# Nanobody mutations against a pentatricopeptide repeat protein

The target is a pentatricopeptide repeat-containing protein from Mesangiospermae, possibly a single domain of it: MKEARIALNGYTYNGLIYFLVKSGFDGETMEVYNAMAADGVVPTVRTYSMLMLTFGKRRDTETVVGLLGEMDARGVRPNVYSYTICIRVLGQAGRLEEAYRILCKMKEEGCKPDVVTNTVLIQILCDADQLDDAKDVFWKMKASDQKPDRVTYTTLLDKCGNDGDSRSVSEI

The starting nanobody, numbered sequentially along its chain, is: QVQLVESGGGLVQVGGSLRLSCVVSGSVFENGLVGWYRQAPGKRREMVADINGLGLKFYAGSVKGRFTISRDNAKKTSYLQMNNVKPEDTGVYYCRLTYFSAYWGQGTQVTVSS

This is the structural model for those sequences.
Amino acid sequence: MKEARIALNGYTYNGLIYFLVKSGFDGETMEVYNAMAADGVVPTVRTYSMLMLTFGKRRDTETVVGLLGEMDARGVRPNVYSYTICIRVLGQAGRLEEAYRILCKMKEEGCKPDVVTNTVLIQILCDADQLDDAKDVFWKMKASDQKPDRVTYTTLLDKCGNDGDSRSVSEI
Amino acid sequence: QVQLVESGGGLVQVGGSLRLSCVVSGSVFENGLVGWYRQAPGKRREMVADINGLGLKFYAGSVKGRFTISRDNAKKTSYLQMNNVKPEDTGVYYCRLTYFSAYWGQGTQVTVSS
């Protein structure tokens, strides 16, 4: 059966790509990705995420965004991890409006931002000097019972020159 | 403001060859996924082949080994080389570009005659 054979091949290719990405063998990673396509195996969300992580570390913003679009076009549903990588790399490149477009698409597809996504959002908003928006994300995190980490608190308070949040703990 | 224009369609004999071209205007070609799709009357539009910004190619099983997709980023053009065509290859062929949104061309007719 075609679908069963593809799924089996997908597990093999995904495991090899994971190893090569973790070991930093980018050329070999691309060779395996090429072989995967030549065998007619559609990459899994895990495979796409590993590729996006590889190119994101290299600040290759356009490739990361292109891979996310490819996932969608092939009917491979991005998960929270995939969207978050894309948002991070766009924010690091100063492309905040596009990061918001990805966030909106993430929500429209029923993929809810988690703690990691919201932490990334706060960081890129603070770096872009959009402090009111960063505060909005922070309070939405707290309202949804997500727990911001210590770095998130420190980053937000340092950028705000904070004097207005009496519920902030002494970890300031 | 992304526009796609297909060309190269027409009549071709069974076993013959035809090359389709898709010229893309706009700024997103280089990193977008370019796809070729076809639609026979009364059937769903189906993927034939696509090529991503890294040059990676995927083919439908029905055309694998007979069709070749390529892209020329300098000319913002994708090509679909159709070899050893069969009657089943008859249909309207559409070019698609996907980046954030999907953009479609108007299509070009390919008719395979015996």
């Amino acid at each position: 059966m075609k679908e069963a054979r593809i799924a089996l091949n997908g597990y093999t290719y995904n495991g090899l790509i994971y190893f090569l990405v973790k070991s930093g063998f980018d050329g070999e990673t691309m060779e395996v990705y090429n072989a995967m396509a030549a065998d007619g195996v559609v990459p899994t969300v895990r495979t796409y995420s590993m590729l996006m992580l590889t190119f994101g570390k290299r600040r290759d913003t356009e490739t990361v965004v292109g891979l996310l679009g490819e996932m969608d076009a092939r009917g491979v549903r991005p998960n929270v991890y995939s969207y978050t990588i894309c948002i991070r790399v766009l924010g690091q490149a100063g492309r905040l409006e596009e990061a918001y477009r990805i966030l909106c698409k993430m929500k429209e597809e029923g993929c809810k931002p988690d703690v990691v996504t919201n932490t990334v959002l706060i960081q890129i908003l603070c770096d872009a000097d959009q402090l009111d928006d960063a505060k909005d994300v922070f309070w939405k995190m707290k309202a949804s019972d997500q727990k911001p980490d210590r770095v998130t608190y420190t980053t937000l308070l340092d950028k705000c020159g904070n004097d207005g949040d009496s519920r902030s703990v002494s970890e300031i | 403001q992304v526009q796609l224009v297909e060309s190269g369609g027409g009549l071709v004999q069974v076993g013959g060859s035809l090359r389709l071209s898709c010229v893309v205007s706009g700024s997103v070609f280089e990193n977008g996924l370019v796809g070729w799709y076809r639609q026979a009357p009364g059937k769903r539009r189906e993927m034939v082949a696509d090529i991503n910004g890294l040059g990676l190619k995927f083919y439908a099983g029905s055309v694998k080994g007979r069709f070749t997709i390529s892209r020329d980023n300098a000319k913002k053009t994708s090509y679909l080389q159709m070899n050893n065509v069969k009657p089943e290859d008859t249909g309207v062929y559409y070019c698609r570009l996907t980046y954030f949104s999907a953009y479609w061309g108007q299509g070009t007719q390919v008719t395979v005659s015996s």

Every structure and binding outcome here is computed, not measured.

## N31L and F58S

How do N31L and F58S change predicted binding relative to the template, the best design so far?

Decline, and a large one. In the template, CDR1 residue N31 touches the target's E62, while F58 in CDR2 lies against its A37 and R74. The candidate has no reliable placement on the target. Serine may be too small to replace the ring, but the mutations cannot be judged separately.

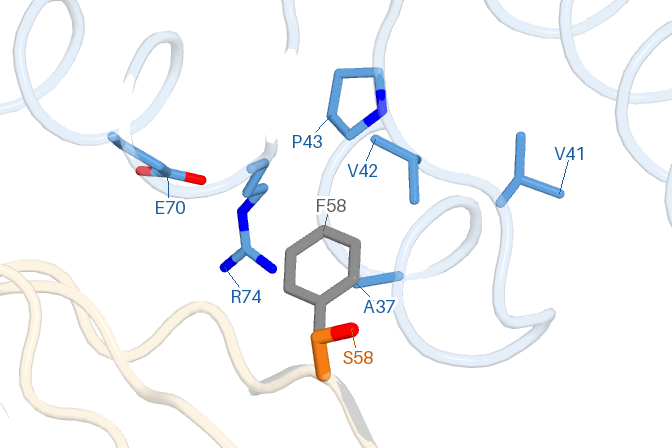
F58S, overlaid on the template's pose near target A37 and R74, with the old side chain gray, the new one orange and target residues blue. Dashes in these pictures mark polar contacts in a single prediction; the text goes by what most predictions agree on, which may be fewer bonds.

## D50E and L54F

With D50E and L54F, is predicted binding increased, decreased or unchanged?

Greatly decreased. The template's D50 forms a salt bridge with target R74, and its neighbor in CDR2, L54, rests on target F55 and T63. Glutamate keeps the charge but reaches farther, and phenylalanine adds bulk. The candidate's position is too uncertain to show which matters.

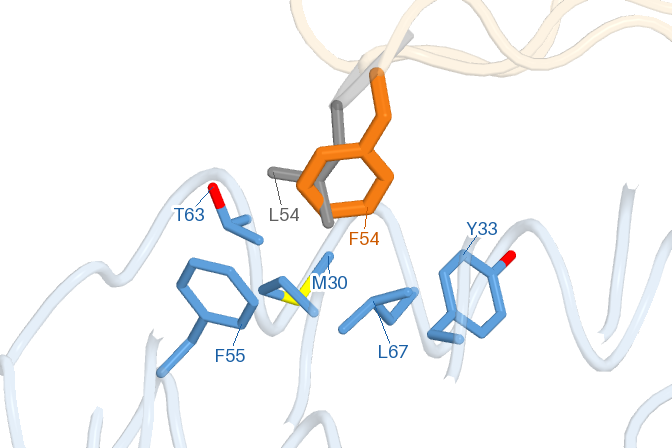
L54F beside target M30, Y33, F55, T63 and L67.

## N31R and L56F

Would N31R and L56F make the nanobody bind any differently from the template?

No, predicted binding is essentially the same. R31 touches the target's E62 as asparagine did, with no salt bridge despite the opposite charges. In CDR2, F56 keeps leucine's contacts with target Y33 and N34 but loses A37, while binder F58 picks up target G40 and V42. Gains and losses may cancel, and the template stays.

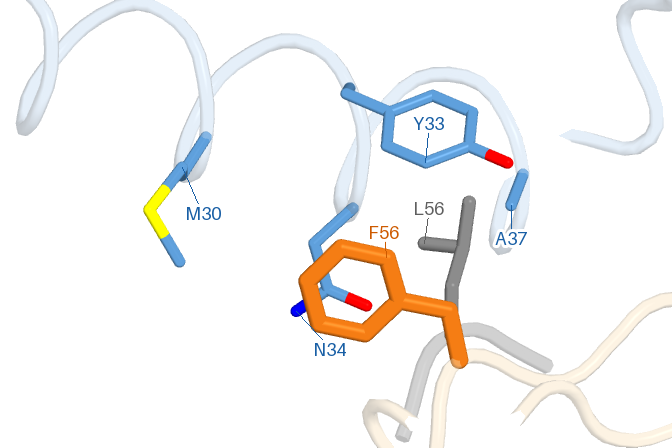
L56F beside target Y33, N34 and A37.

## L33T, N52T and F100L

Does a candidate with L33T, N52T and F100L gain or lose affinity?

It is predicted to lose a great deal. In the template, L33 touches target E70, N52 hydrogen-bonds to target Y33 and E70, and CDR3's F100 nestles among target V65, E98, R101 and I102. Threonine may be too short for N52's bonds, and leucine lacks F100's broad face, but no dependable complex emerges to test either idea.

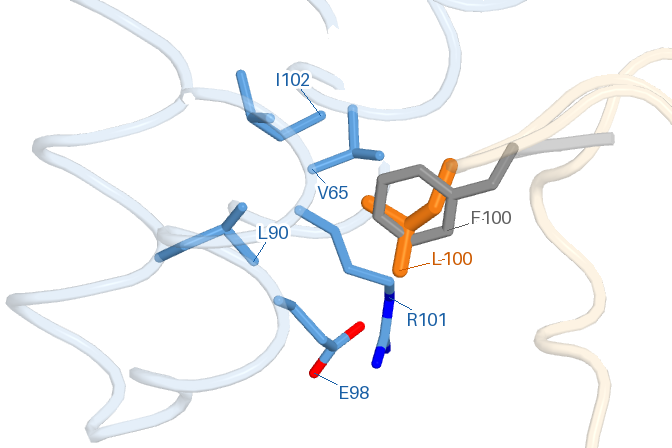
F100L among target V65, L90, E98, R101 and I102.

## L56K and Y99F

Which is expected to bind more strongly, the template or a candidate with L56K and Y99F?

The template. L56K puts a charge where leucine covers the target's Y33, N34 and A37. Y99F, in CDR3, keeps the ring that lies on target V65 and G66 but removes the hydroxyl that bonds to E62. Either could be costly, and the candidate's binding mode is unresolved.

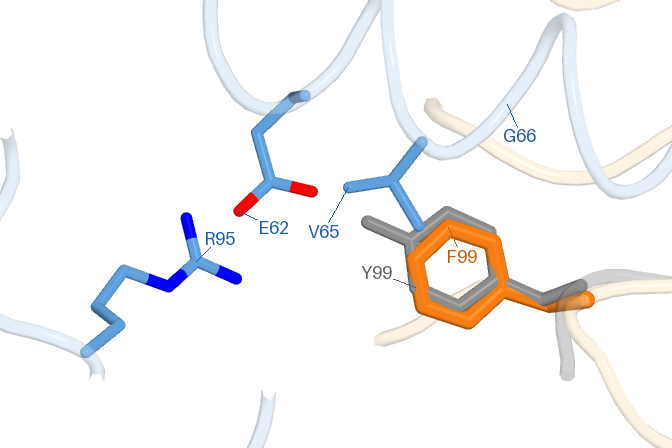
Y99F, superimposed on the template's pose near target E62, V65 and G66.

## N31S, F58G and Y99F

Do N31S, F58G and Y99F leave affinity intact?

No, predicted affinity drops sharply, and the nanobody finds no settled position. N31S and Y99F both trim groups that meet the target's E62, while F58G strips away the side chain covering its A37 and R74. Contacts at both ends of the site probably suffer, in unknown proportions.

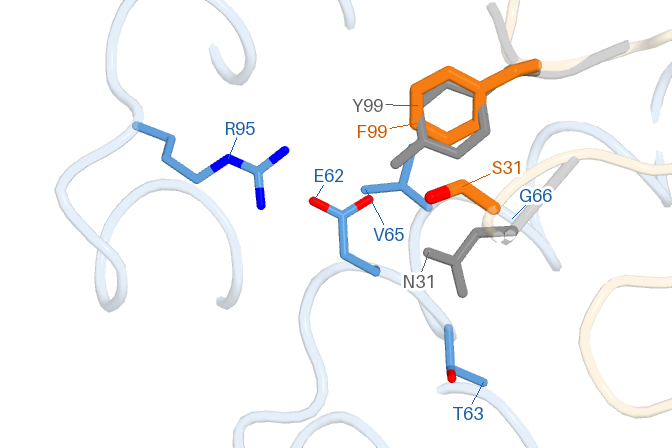
Y99F and N31S, placed on the template's pose near target E62, T63, V65 and G66.

## L33Y, D50N and F100W

What verdict describes the predicted effect of L33Y, D50N and F100W on binding?

Decline, by a wide margin. D50N removes the charge that pairs with target R74. The other mutations add bulk, at binder 33 beside target E70 and at binder 100 against target V65 and I102. A lost salt bridge and crowding are both plausible, though the modelled arrangement is too doubtful to confirm them.

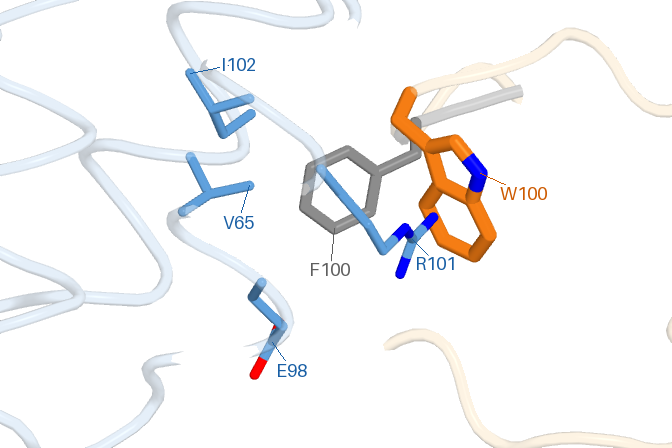
F100W, overlaid on the template's pose among target V65, E98, R101 and I102.

## N31S and L56E

Is binding increased, decreased or unchanged by N31S and L56E?

Heavily decreased in the prediction, with no trustworthy complex. Serine shortens the side chain touching target E62, and glutamate brings charge to the uncharged patch of target Y33, N34 and A37. Both candidates with a charge at binder 56 fall behind, suggesting a preference for nonpolar residues, although each carries another mutation.

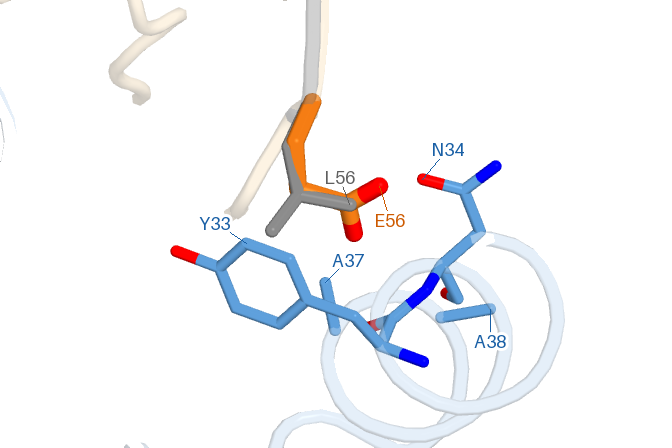
L56E, superimposed on the template's pose near target Y33, N34, A37 and A38.

## N31Q, T98I and F100P

Would N31Q, T98I and F100P alter binding compared with the template?

No, computed binding is about equal. Q31 still touches target E62. In CDR3, I98 keeps threonine's contact with target G69 and adds A73, and Y99 gains packing against E62. P100 holds on to target V65 but gives up E98, R101 and I102. The additions may offset that loss, and the template is kept.

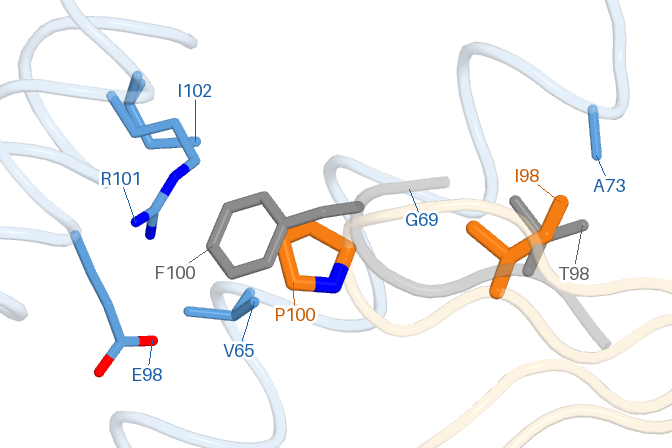
F100P and T98I near target V65, G69, A73, E98, R101 and I102.

## V28N and F58Y

Do V28N and F58Y bring a gain or a loss of affinity?

A predicted gain. V28 in CDR1 has no lasting contact, whereas N28 hydrogen-bonds to the target's E62, an acid well suited to an amide donor. Y58 keeps a ring against target R74 and trades A37 for G40 and V42. Either change may contribute, and both enter the new template.

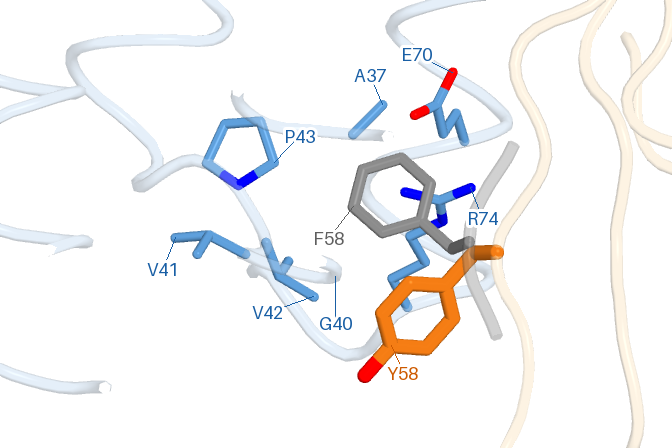
F58Y beside target A37, G40, V42 and R74.

## T98A and S101D

How does a candidate with T98A and S101D rank against the template?

The candidate is predicted to bind more strongly. A98 still meets target G69, so a methyl group seems sufficient there. The binder's S101 makes no regular contact, and D101 only grazes the target's R101. Elsewhere, binder F100 packs against that arginine, and binder R96 gains a salt bridge with target D72. Better charge pairing along CDR3 may explain the gain. This candidate becomes the template.

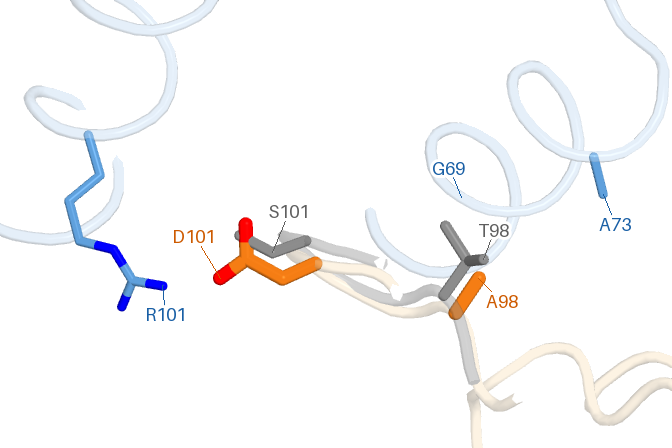
T98A and S101D near target G69, A73 and R101.

## L33T, G53Q and L54F

Is affinity unchanged after L33T, G53Q and L54F?

No, predicted affinity rises. The binder's residue 33 shifts from target E70 to A73. Q53 leans on target T63 and hydrogen-bonds to its backbone, where glycine had no steady contact. F54 keeps target F55 and T63 and extends to M30, Y33 and L67, a largely hydrophobic pocket that suits a ring.

The binder's N52 also gains packing on target E70, and Y99 gains a backbone-to-backbone hydrogen bond with G69, while Y58 loses G40. All three mutations carry forward. L33T and L54F each appear in an earlier, much weaker candidate, so those declines probably reflect their companion mutations or the older template.

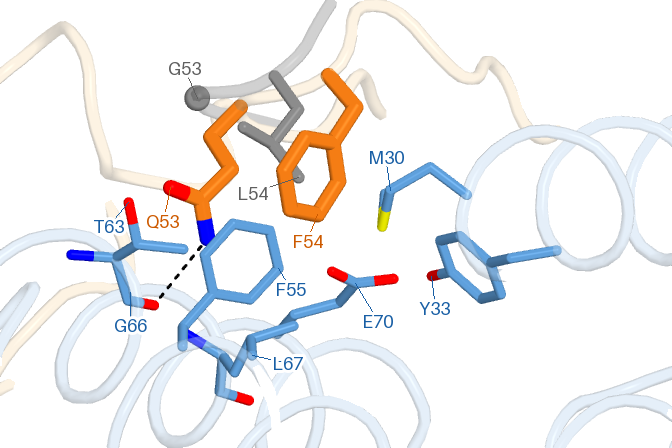
L54F and G53Q near target M30, Y33, F55, T63 and L67.

## Y99V and D101G

What do Y99V and D101G do to predicted binding?

Weaken it. V99 keeps the backbone bond to target G69 but loses tyrosine's hydrogen bond to E62 and its packing on E62, V65 and G66. In the current template, binder D101 forms a salt bridge with target R101, which glycine cannot make. Binder F100 also slips off target V65 and E98, suggesting a looser CDR3.

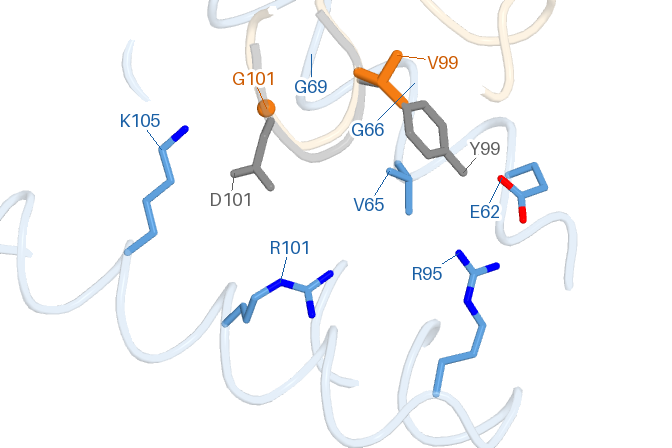
Y99V and D101G near target E62, V65, G66, G69 and R101.

## Y58D, R96P and F100I

Do Y58D, R96P and F100I increase binding, decrease it or leave it unchanged?

They decrease predicted binding severely. D58 scarcely reaches target R74, so an opposite charge apparently does not replace the ring. P96 loses the salt bridge to target D72. I100 keeps target V65 and E98 and adds a backbone hydrogen bond to K105, but leaves R101 and I102.

Binder D50 and L56 make new contacts with target R74, yet F54 loses target L67 and Y99 loses its backbone bond to G69. The disturbance seems to spread beyond the mutated sites.

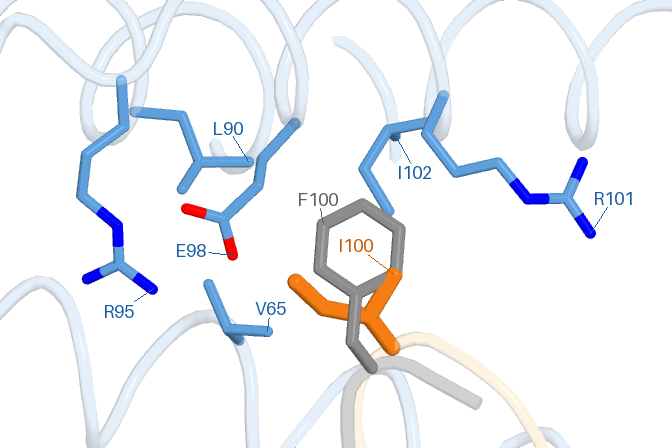
F100I among target V65, E98, R101 and I102.

## N28Q and Y99F

Would the nanobody bind any differently with N28Q and Y99F?

Yes, more weakly by prediction. The longer Q28 only brushes target E62, where asparagine makes a hydrogen bond. F99 still lies on target E62, V65 and G66, but lacks both the hydroxyl bond to E62 and the backbone bond to G69. With the ring's packing preserved, lost hydrogen bonds are the likely cause.

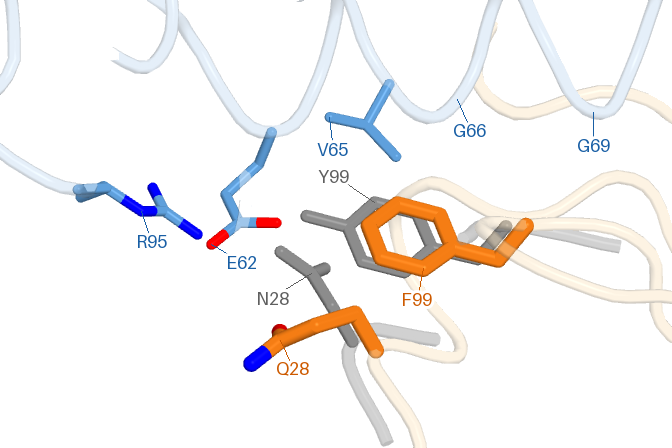
Y99F and N28Q near target E62, V65, G66 and G69.

## F54T and L56M

Is affinity gained or lost with F54T and L56M?

Much is lost, according to the prediction. T54 touches only target Y33, giving up M30, F55, T63 and L67. M56 leaves target Y33 and N34, keeps A37, and adds G40 and a backbone hydrogen bond to R74. Binder N52 also loses its bond to target Y33. Threonine probably underfills the pocket, though methionine's shift may contribute.

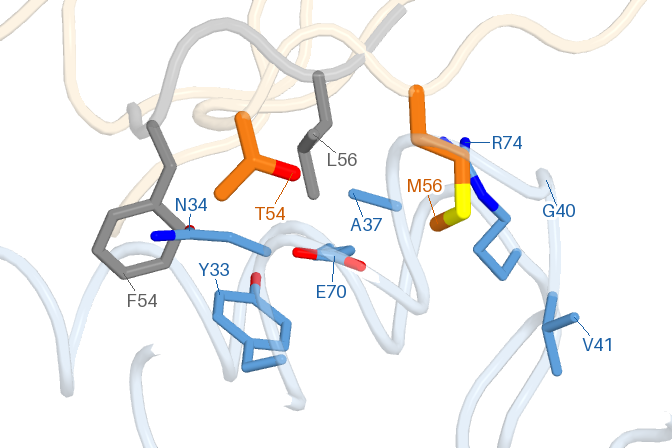
L56M and F54T near target Y33, N34, A37, G40 and R74.

## N52A and F54Y

Which ranks higher for binding, the template or a candidate with N52A and F54Y?

The template is predicted to be stronger. A52 still touches target E70 but cannot make asparagine's hydrogen bonds to Y33 and E70. Y54 keeps target M30, F55 and T63 and gains a hydrogen bond to T63, while losing Y33 and L67. That new bond apparently fails to repay the combined losses.

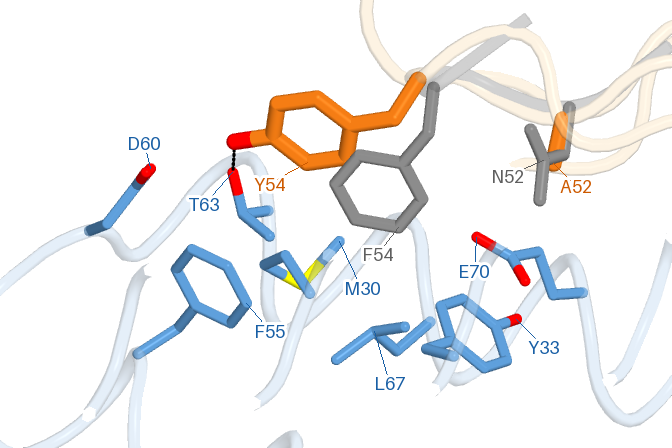
F54Y and N52A near target M30, Y33, F55, T63, L67 and E70.

## The final design

The best design carries V28N, L33T, G53Q, L54F, F58Y, T98A and S101D. It is predicted to bind far more strongly than the start, with a confidently modelled interface.

Its sequence is: QVQLVESGGGLVQVGGSLRLSCVVSGSNFENGTVGWYRQAPGKRREMVADINQFGLKYYAGSVKGRFTISRDNAKKTSYLQMNNVKPEDTGVYYCRLAYFDAYWGQGTQVTVSS

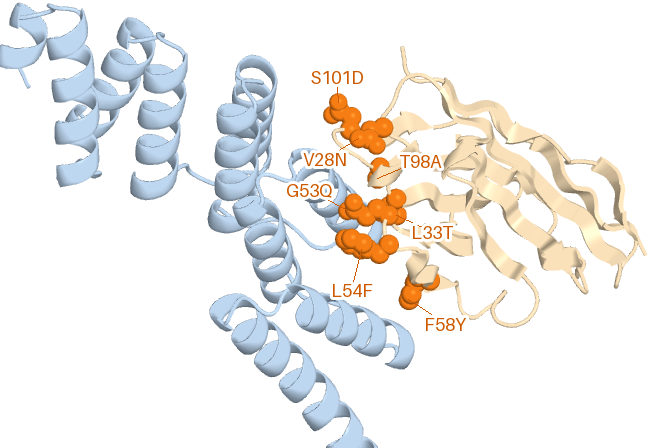
The final complex, with the target pale blue, the binder pale orange and the side chains that differ from the start as orange spheres.

## What this target wants from a binder

The predictions favor nonpolar side chains from CDR2 on the target's helices: phenylalanine at binder 54 among target M30, Y33, F55, T63 and L67, and leucine, or possibly phenylalanine, at 56. An aromatic residue at binder 58 covers target R74. In CDR3, Y99 and F100 lie around target V65, although proline at 100 is tolerated in one combination.

Hydrogen bonds surround this packing, from binder N28 and Y99 to target E62, N52 to target Y33 and E70, and Q53 to the backbone of target T63. Salt bridges join binder D50, R96 and D101 to target R74, D72 and R101, respectively. Binder positions 31 and 98 appear more permissive.

Because the mutations come in groups, the cautions are inferences. The predictions argue against charge at binder 56, small side chains at 54 or 58, replacing D50 or N52, losing Y99's hydroxyl, and breaking the CDR3 salt bridges.